A tyrosine on a loop of the target, a GIY-YIG domain-containing protein from Halomonas, sits where the heavy chain (HC) and light chain (LC) of an antibody Fv meet. Every structure and binding outcome here comes from computation, and none from measurement.

Target sequence: MSDQILSLKLLGYWTDEQLGEIPDVSGIFCVYAGTAAAEGEPGIERLLYIGESGDVRQRIRHHELRDKWINRLEAGETLCYSVAAATYVYRERLEAALVHVHKPPVNQDYIDRFPFDKTEMHLRGRTDKLMSQFIVERLD

Starting design: VH: QVQLVQSGAEVKKPGASVKVSCKASGYTFTDRHMHWVRQAPGQGLEWMGYIIPRGGITKYNEKFKGKATMTSDTSASTAYMELSSLRSDDTAVYYCARALGETHIFDYWGQGTTVTVSS VL: DIVMTQSPSTLSASVGDRVTITCKASQSILKNLAWYQQKPGKAPKLLISDASTLHSGVPSRFSGSGSGTEFTLTISSLQPDDFATYFCQQMHDRPLTFGQGTKLEIK

Here is the predicted structure of the unmutated complex.
Amino acid sequence: MSDQILSLKLLGYWTDEQLGEIPDVSGIFCVYAGTAAAEGEPGIERLLYIGESGDVRQRIRHHELRDKWINRLEAGETLCYSVAAATYVYRERLEAALVHVHKPPVNQDYIDRFPFDKTEMHLRGRTDKLMSQFIVERLD
Amino acid sequence: QVQLVQSGAEVKKPGASVKVSCKASGYTFTDRHMHWVRQAPGQGLEWMGYIIPRGGITKYNEKFKGKATMTSDTSASTAYMELSSLRSDDTAVYYCARALGETHIFDYWGQGTTVTVSS
Amino acid sequence: DIVMTQSPSTLSASVGDRVTITCKASQSILKNLAWYQQKPGKAPKLLISDASTLHSGVPSRFSGSGSGTEFTLTISSLQPDDFATYFCQQMHDRPLTFGQGTKLEIK
């Protein structure tokens, strides 16, 4: 394990009705509370959860925490998503870095701990509710 | 010279619990995830979960949530797995296995601990 | 869960034979597959990582190939030490899953 500088390109946003349009890539997914628009992109209100999977669309569709995500919605809101491609090797470390810094309300792991070596993160694309650059230090 | 040495065989009655140990040597214990894998008699391999020794973060196979509890003692370079409320179908060999780098591939395995649950 | 299905379940072969064991995933796992060898009463031993990368110390008669949903382990010329049970394992997503095993027996 070593210090790393890692980059992600966030693609999005999709509403839950648009779930079938999400690229089914290996990588990171982010779950938001948002509002659908008749035309154009959804309005993103709050970050709810960050996860990783070998197949992010399939993971989102069948996630065991879906009910917890839905319980965080307010009237008129729907679930919305962004995703970023990442290789298997770094998916868990990327998830941990993002969770540790952003502390989404549904995540439970990595909140008070970061068990990886120093990780410098660079995010681009759809980062409205995410820090675009940050460093996470090991914290056990 | 990497070595994982597990605790000895256990015979338990239904309803009991058991704690299996896995002592690591020949590498920095906190540099690798430690997995647990079981093998029922005459059966294949079944992944149970892992622990990240730095900070004690665990990921369980959903099937074993509530059954297995994985912990570690970094000062002793030792991982533990406790199985609770044992049933006869928990009879198996339980392996600890070290992750290769940051992957979930197992390059070194303990010798296995046989847990037999019978009345 | 990603189901890994091996074939055949049992294979009888002679020393010197070329053998092929197949592993099929229920969905694409890219190249995120490992092969293990297990002898009776022993822990599994890693043979191949990332579908085709030979692990250190493993004889060159072992090779792996495949991507997506279909993978093979090939032993080019069987030796007496190769009679064992072989497992594939995917590390594409949790839960990690193994194939049911292929027992390679002496003919």

Numbering runs sequentially along each chain, and antibody residues carry an HC or LC label. The tyrosine, target Y88, initially touches HC T103, HC H104 and LC M91. CDR-L3 also meets the target's E52 to D55, a stretch with an acid at each end, while CDR-H2 lies against target D109, Y110 and P115. On a target helix, E92 hydrogen-bonds with HC H33 and HC Y50, and R93 forms a salt bridge with HC E102.

Round 1 changes N to D at LC position 32, in CDR-L1. Predicted affinity is higher. The asparagine only grazes target Y88, whereas the aspartate packs against it. The two side chains are nearly the same size, so the charge may help settle this one beside the tyrosine, although no new hydrogen bond appears. LC D32 joins the running best.

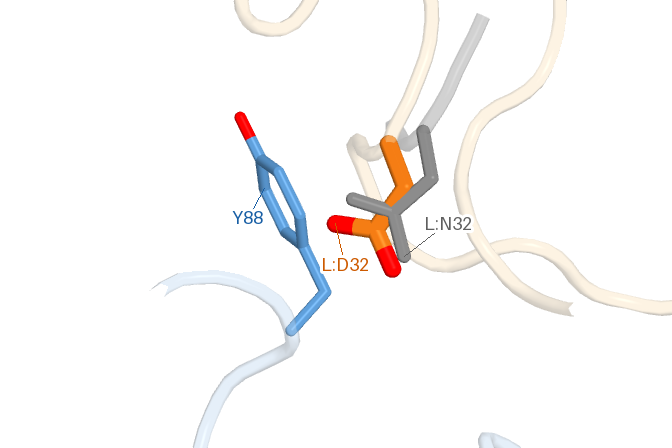
N to D at LC position 32 beside target Y88, with the old side chain gray, the new one orange and the target blue. These views use one predicted model apiece and draw its polar contacts as dashes; some don't hold up in repeat predictions, and the text doesn't count them.

Round 2 pairs L to S at LC position 30 with R to Y at LC position 94. Together they are predicted to destabilize the complex greatly. In the running best, the leucine brushes target S26 and the arginine forms salt bridges with target E92 and E52. Neutral tyrosine cannot replace those charge pairs, which is a plausible cause, but the variant cannot be placed reliably and neither substitution is isolated.

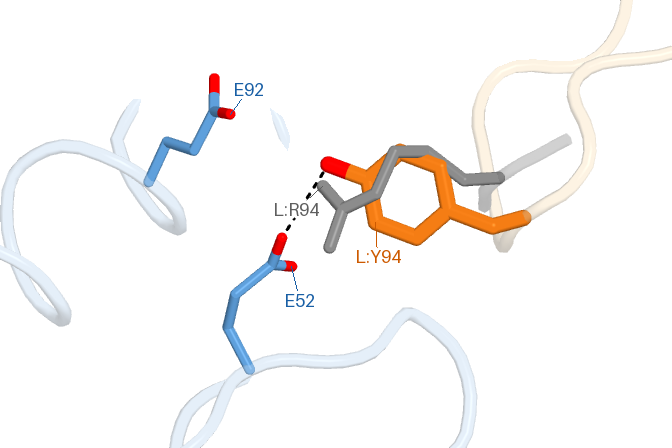
R to Y at LC position 94, with target E52 and E92.

Round 3 tries R to I at HC position 32 and G to E at HC position 55, and predicted affinity is far lower. The arginine has no consistent target contact, and the glycine, in CDR-H2, lightly touches target R113. No dependable binding geometry emerges, so the cause is uncertain. Glycine permits backbone angles that other residues resist, and the loop may need that freedom.

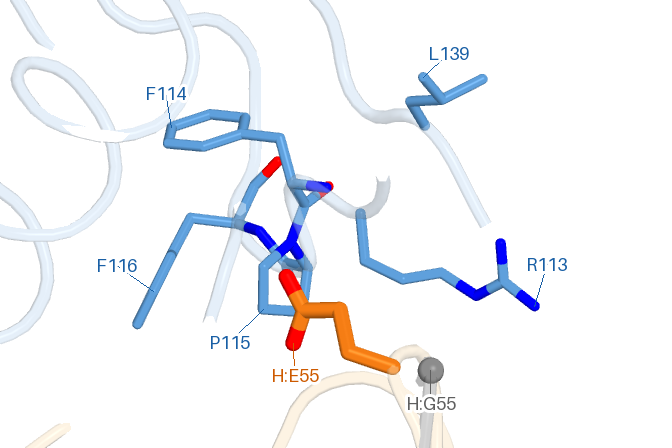
G to E at HC position 55, overlaid on the earlier pose near target R113, F114, P115 and F116.

In round 4, I to M at HC position 105 accompanies M to I at LC position 91. Predicted affinity is essentially unchanged. Both positions stay hydrophobic and keep their relationship to target Y88, the HC residue grazing it and the LC residue resting against it. Target E92 loses a hydrogen bond from HC H104 and a salt bridge from LC R94, with no evident net cost. The running best stays as it is.

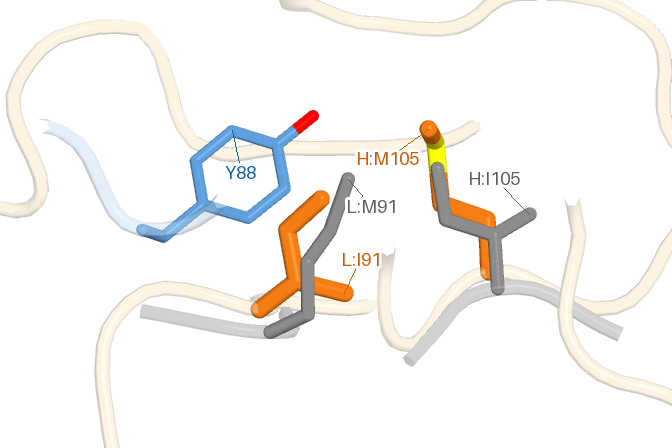
M to I at LC position 91 and I to M at HC position 105, around target Y88.

Round 5 combines H to Y at HC position 104 with M to E at LC position 91. The pair is predicted to destabilize the complex severely. It replaces a histidine that hydrogen-bonds to target E92 and a methionine that lies against target Y88. The new contacts cannot be modelled with confidence. Burying a carboxylate beside an aromatic ring could be costly, as could fitting in the larger tyrosine.

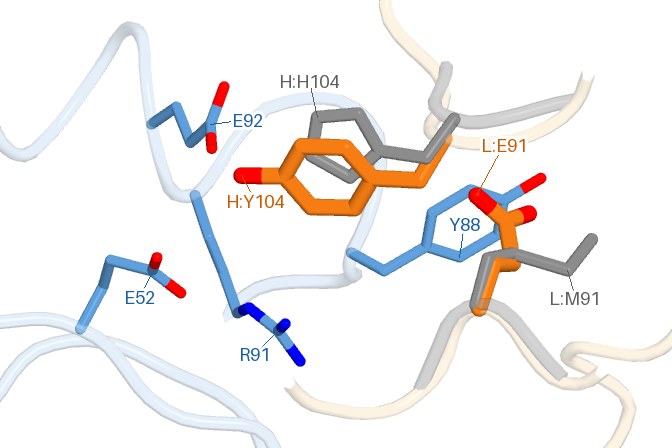
H to Y at HC position 104 and M to E at LC position 91, overlaid on the earlier pose with target E52, Y88, R91 and E92.

Round 6 makes two substitutions in CDR-L3, M to V at LC position 91 and D to N at LC position 93. They are predicted to stabilize the complex, and both are carried forward. Valine preserves the packing against target Y88. Asparagine keeps the aspartate's hydrogen bonds to target S53 and the G54 backbone, adds one to target D55, and removes a negative charge near target E52. Elsewhere, HC I105 closes onto target Y88 and HC H33 loses its bond to target E92. Relief of repulsion is an attractive explanation, though either substitution may contribute.

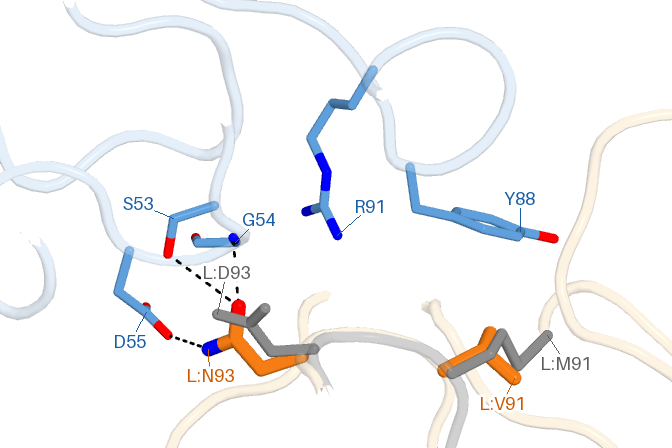
D to N at LC position 93 and M to V at LC position 91, with target S53, G54, D55 and Y88.

Round 7 changes E to R at HC position 102, in CDR-H3. Predicted affinity is much lower. The glutamate lies against target M1, Y90 and R93, making a salt bridge with the last, whereas the arginine contacts target V89 instead. The antibody shifts, and HC I105 loses its packing with target Y88. The charge reversal probably turns an attraction into a repulsion.

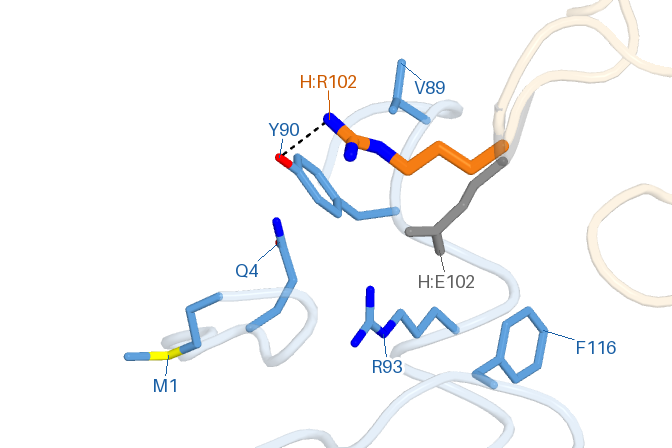
E to R at HC position 102, among target M1, V89, Y90 and R93.

Round 8 introduces Y to E at HC position 50 and N to D at LC position 93, which are predicted to destabilize the complex strongly. The tyrosine's hydrogen bond and packing with target E92 give way to one acid facing another. The restored aspartate gains a salt bridge with target R91 but sits near target E52 and D55, and HC I105 again loosens from target Y88. Repulsion at one or both sites likely outweighs the new bridge.

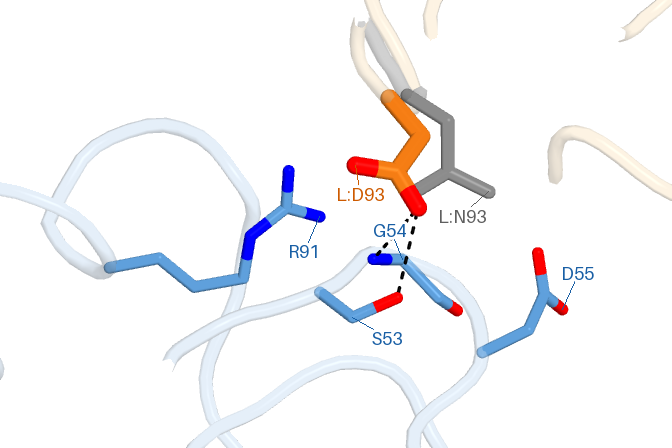
N to D at LC position 93, with target S53, G54, D55 and R91.

Round 9 couples I to S at HC position 52 with N to R at LC position 93. The result is a far lower predicted affinity. The isoleucine rests on target P115, and the asparagine hydrogen-bonds along target S53 to D55. Serine may be too small to cover the proline, and arginine too long for that loop despite its complementary charge. Without a trustworthy model of the variant, both ideas remain conjecture.

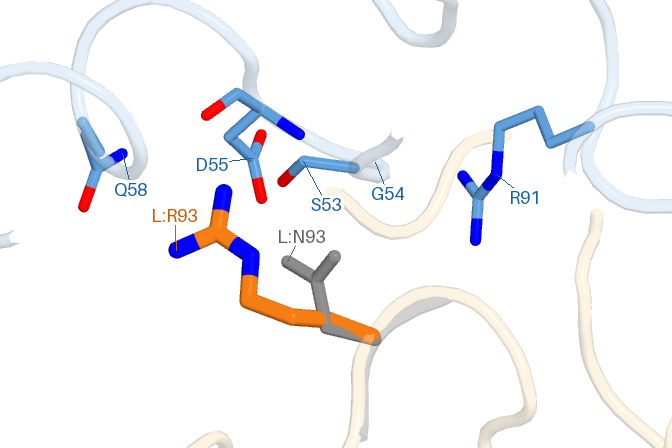
N to R at LC position 93, overlaid on the earlier pose with target S53, G54, D55, Q58 and R91.

In round 10, the substitutions are E to G at HC position 102 and L to Q at LC position 30. Predicted affinity is sharply lower. Glutamine skims target S26 much as leucine does. Glycine, however, gives up the glutamate's packing and its salt bridge with target R93, leaving faint contact with target M1, Y88 and V89. Read alongside round 7, this suggests that the glutamate itself is valuable, though the LC change could share the cost.

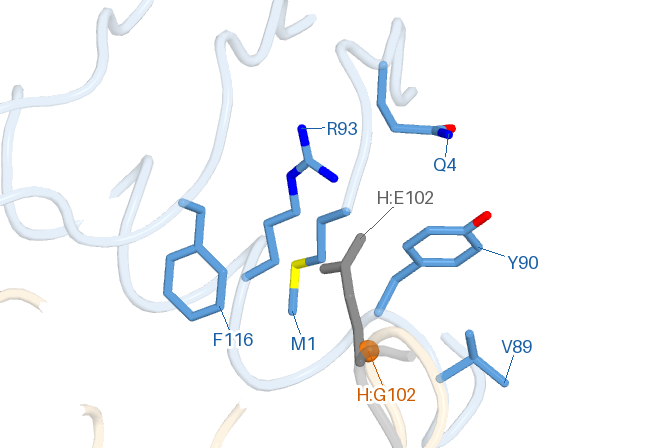
E to G at HC position 102, with target M1, V89, Y90 and R93.

Round 11 brings I to L at HC position 57 and D to S at LC position 50. This combination is predicted to stabilize the complex and becomes the running best. Leucine, branching farther from the backbone, keeps contact with target Y110 and trades target P115 for D109. Serine, in CDR-L2, retains the hydrogen bond to target Y88 without the aspartate's charge or packing. LC H92 also gains packing with target D55, while HC Y50 loses its packing with target E92. These contacts do not single out a cause.

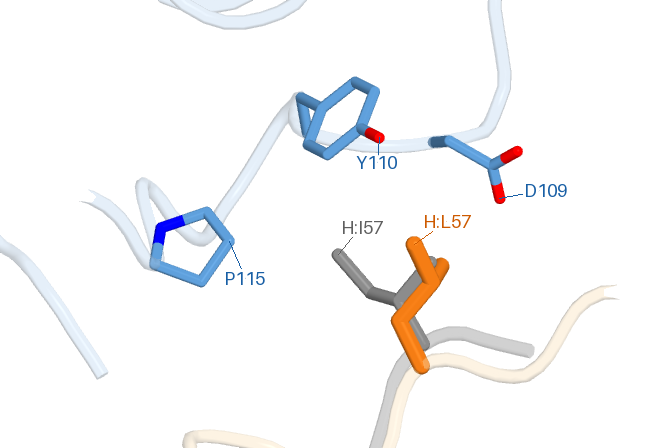
I to L at HC position 57, beside target D109, Y110 and P115.

Round 12 tests L to S at LC position 30 alone, and predicted affinity is lower. The leucine's glancing contact with target S26 disappears, as does the packing of HC H33 against target F116. So light a contact hardly explains the result, and leucine may also help shape CDR-L1. That would fit the losses in rounds 2 and 10, which likewise put polar residues here.

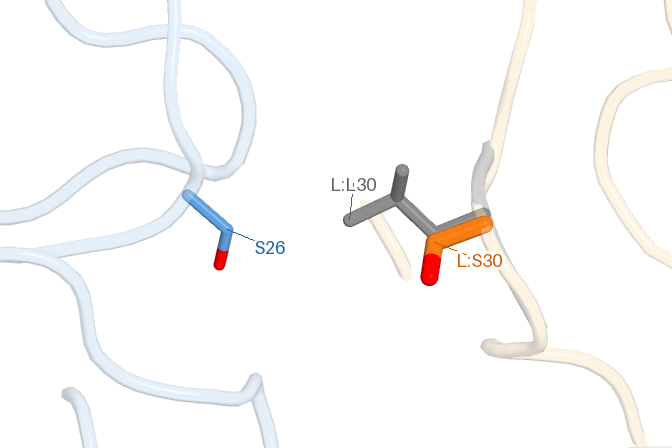
L to S at LC position 30, near target S26.

Round 13 changes N to S at LC position 93. The substitution is predicted to destabilize the complex greatly. The hydrogen bonds to target S53, D55 and the G54 backbone vanish, and serine merely brushes target G54 and R91. HC H104 regains its bond to target E92, without making up the loss. Neutrality alone seems insufficient here, since the amide also supplies reach and separate donor and acceptor groups.

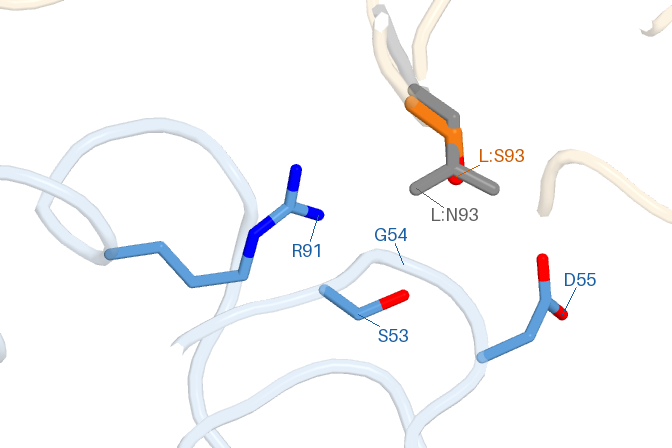
N to S at LC position 93, with target S53, G54, D55 and R91.

Round 14 substitutes I to T at HC position 105, giving a lower predicted affinity. Isoleucine sits against target Y88, while the smaller, more polar threonine makes no lasting target contact. The lost hydrophobic packing probably matters more than the links that target E92 regains with HC H104 and LC R94.

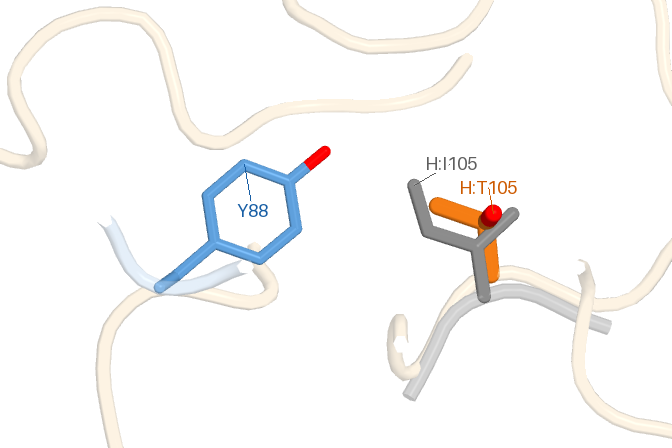
I to T at HC position 105, beside target Y88.

Round 15 changes H to W at HC position 33, in CDR-H1. It is predicted to destabilize the complex. Tryptophan keeps the histidine's contact with target F116 and also reaches target E92, which recovers its bonds to HC H104 and LC R94. The added contacts do not explain the loss, though the bulky ring might crowd the site or shield the acid from water.

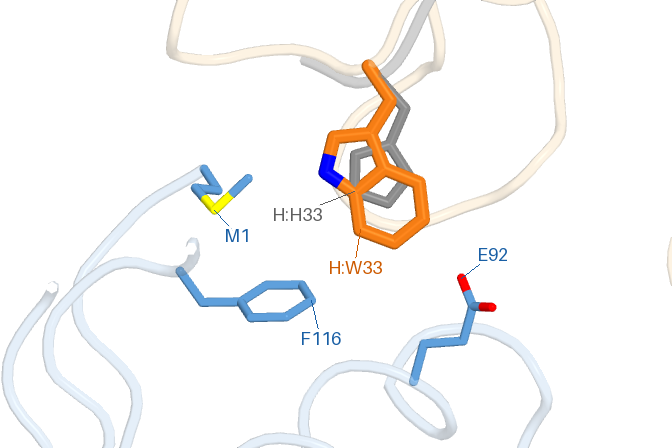
H to W at HC position 33, with target M1, E92 and F116.

The best design overall comes from round 11, with a confidently modelled interface and a predicted affinity far higher than at the start. It carries I to L at HC position 57 and, on the LC, N to D at position 32, D to S at position 50, M to V at position 91 and D to N at position 93.

Final design: VH: QVQLVQSGAEVKKPGASVKVSCKASGYTFTDRHMHWVRQAPGQGLEWMGYIIPRGGLTKYNEKFKGKATMTSDTSASTAYMELSSLRSDDTAVYYCARALGETHIFDYWGQGTTVTVSS VL: DIVMTQSPSTLSASVGDRVTITCKASQSILKDLAWYQQKPGKAPKLLISSASTLHSGVPSRFSGSGSGTEFTLTISSLQPDDFATYFCQQVHNRPLTFGQGTKLEIK

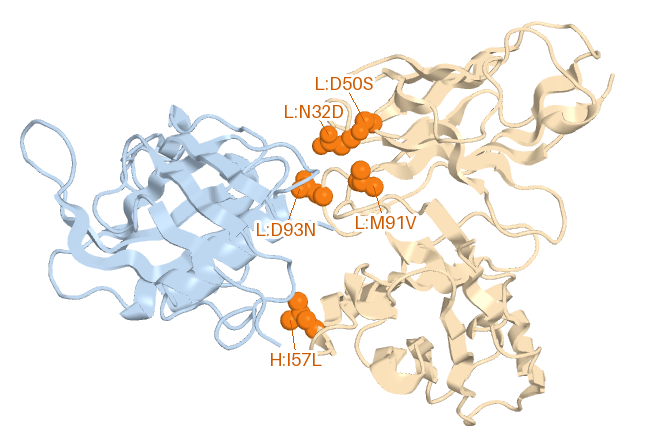
The whole final complex, with the target pale blue, the binder pale orange and the side chains that differ from the start as orange spheres.

The predictions favor a binder that surrounds target Y88 with hydrophobic side chains at HC 105 and LC 91, aspartate at LC 32, and a small hydrogen-bonding partner at LC 50. They favor glutamate at HC 102 for target R93, and asparagine at LC 93 for the loop from target S53 to D55. Leucine is preferred to serine at LC 30, and histidine to tryptophan at HC 33. Paired substitutions give weaker support to arginine at LC 94 for target E52, tyrosine at HC 50 for target E92, glycine at HC 55, and aliphatic residues at HC 52 and 57 for target P115 and Y110. The predictions argue against placing acids beside target E52, D55 or E92, shortening side chains that carry the main contacts, and assuming that more contacts mean a more stable complex.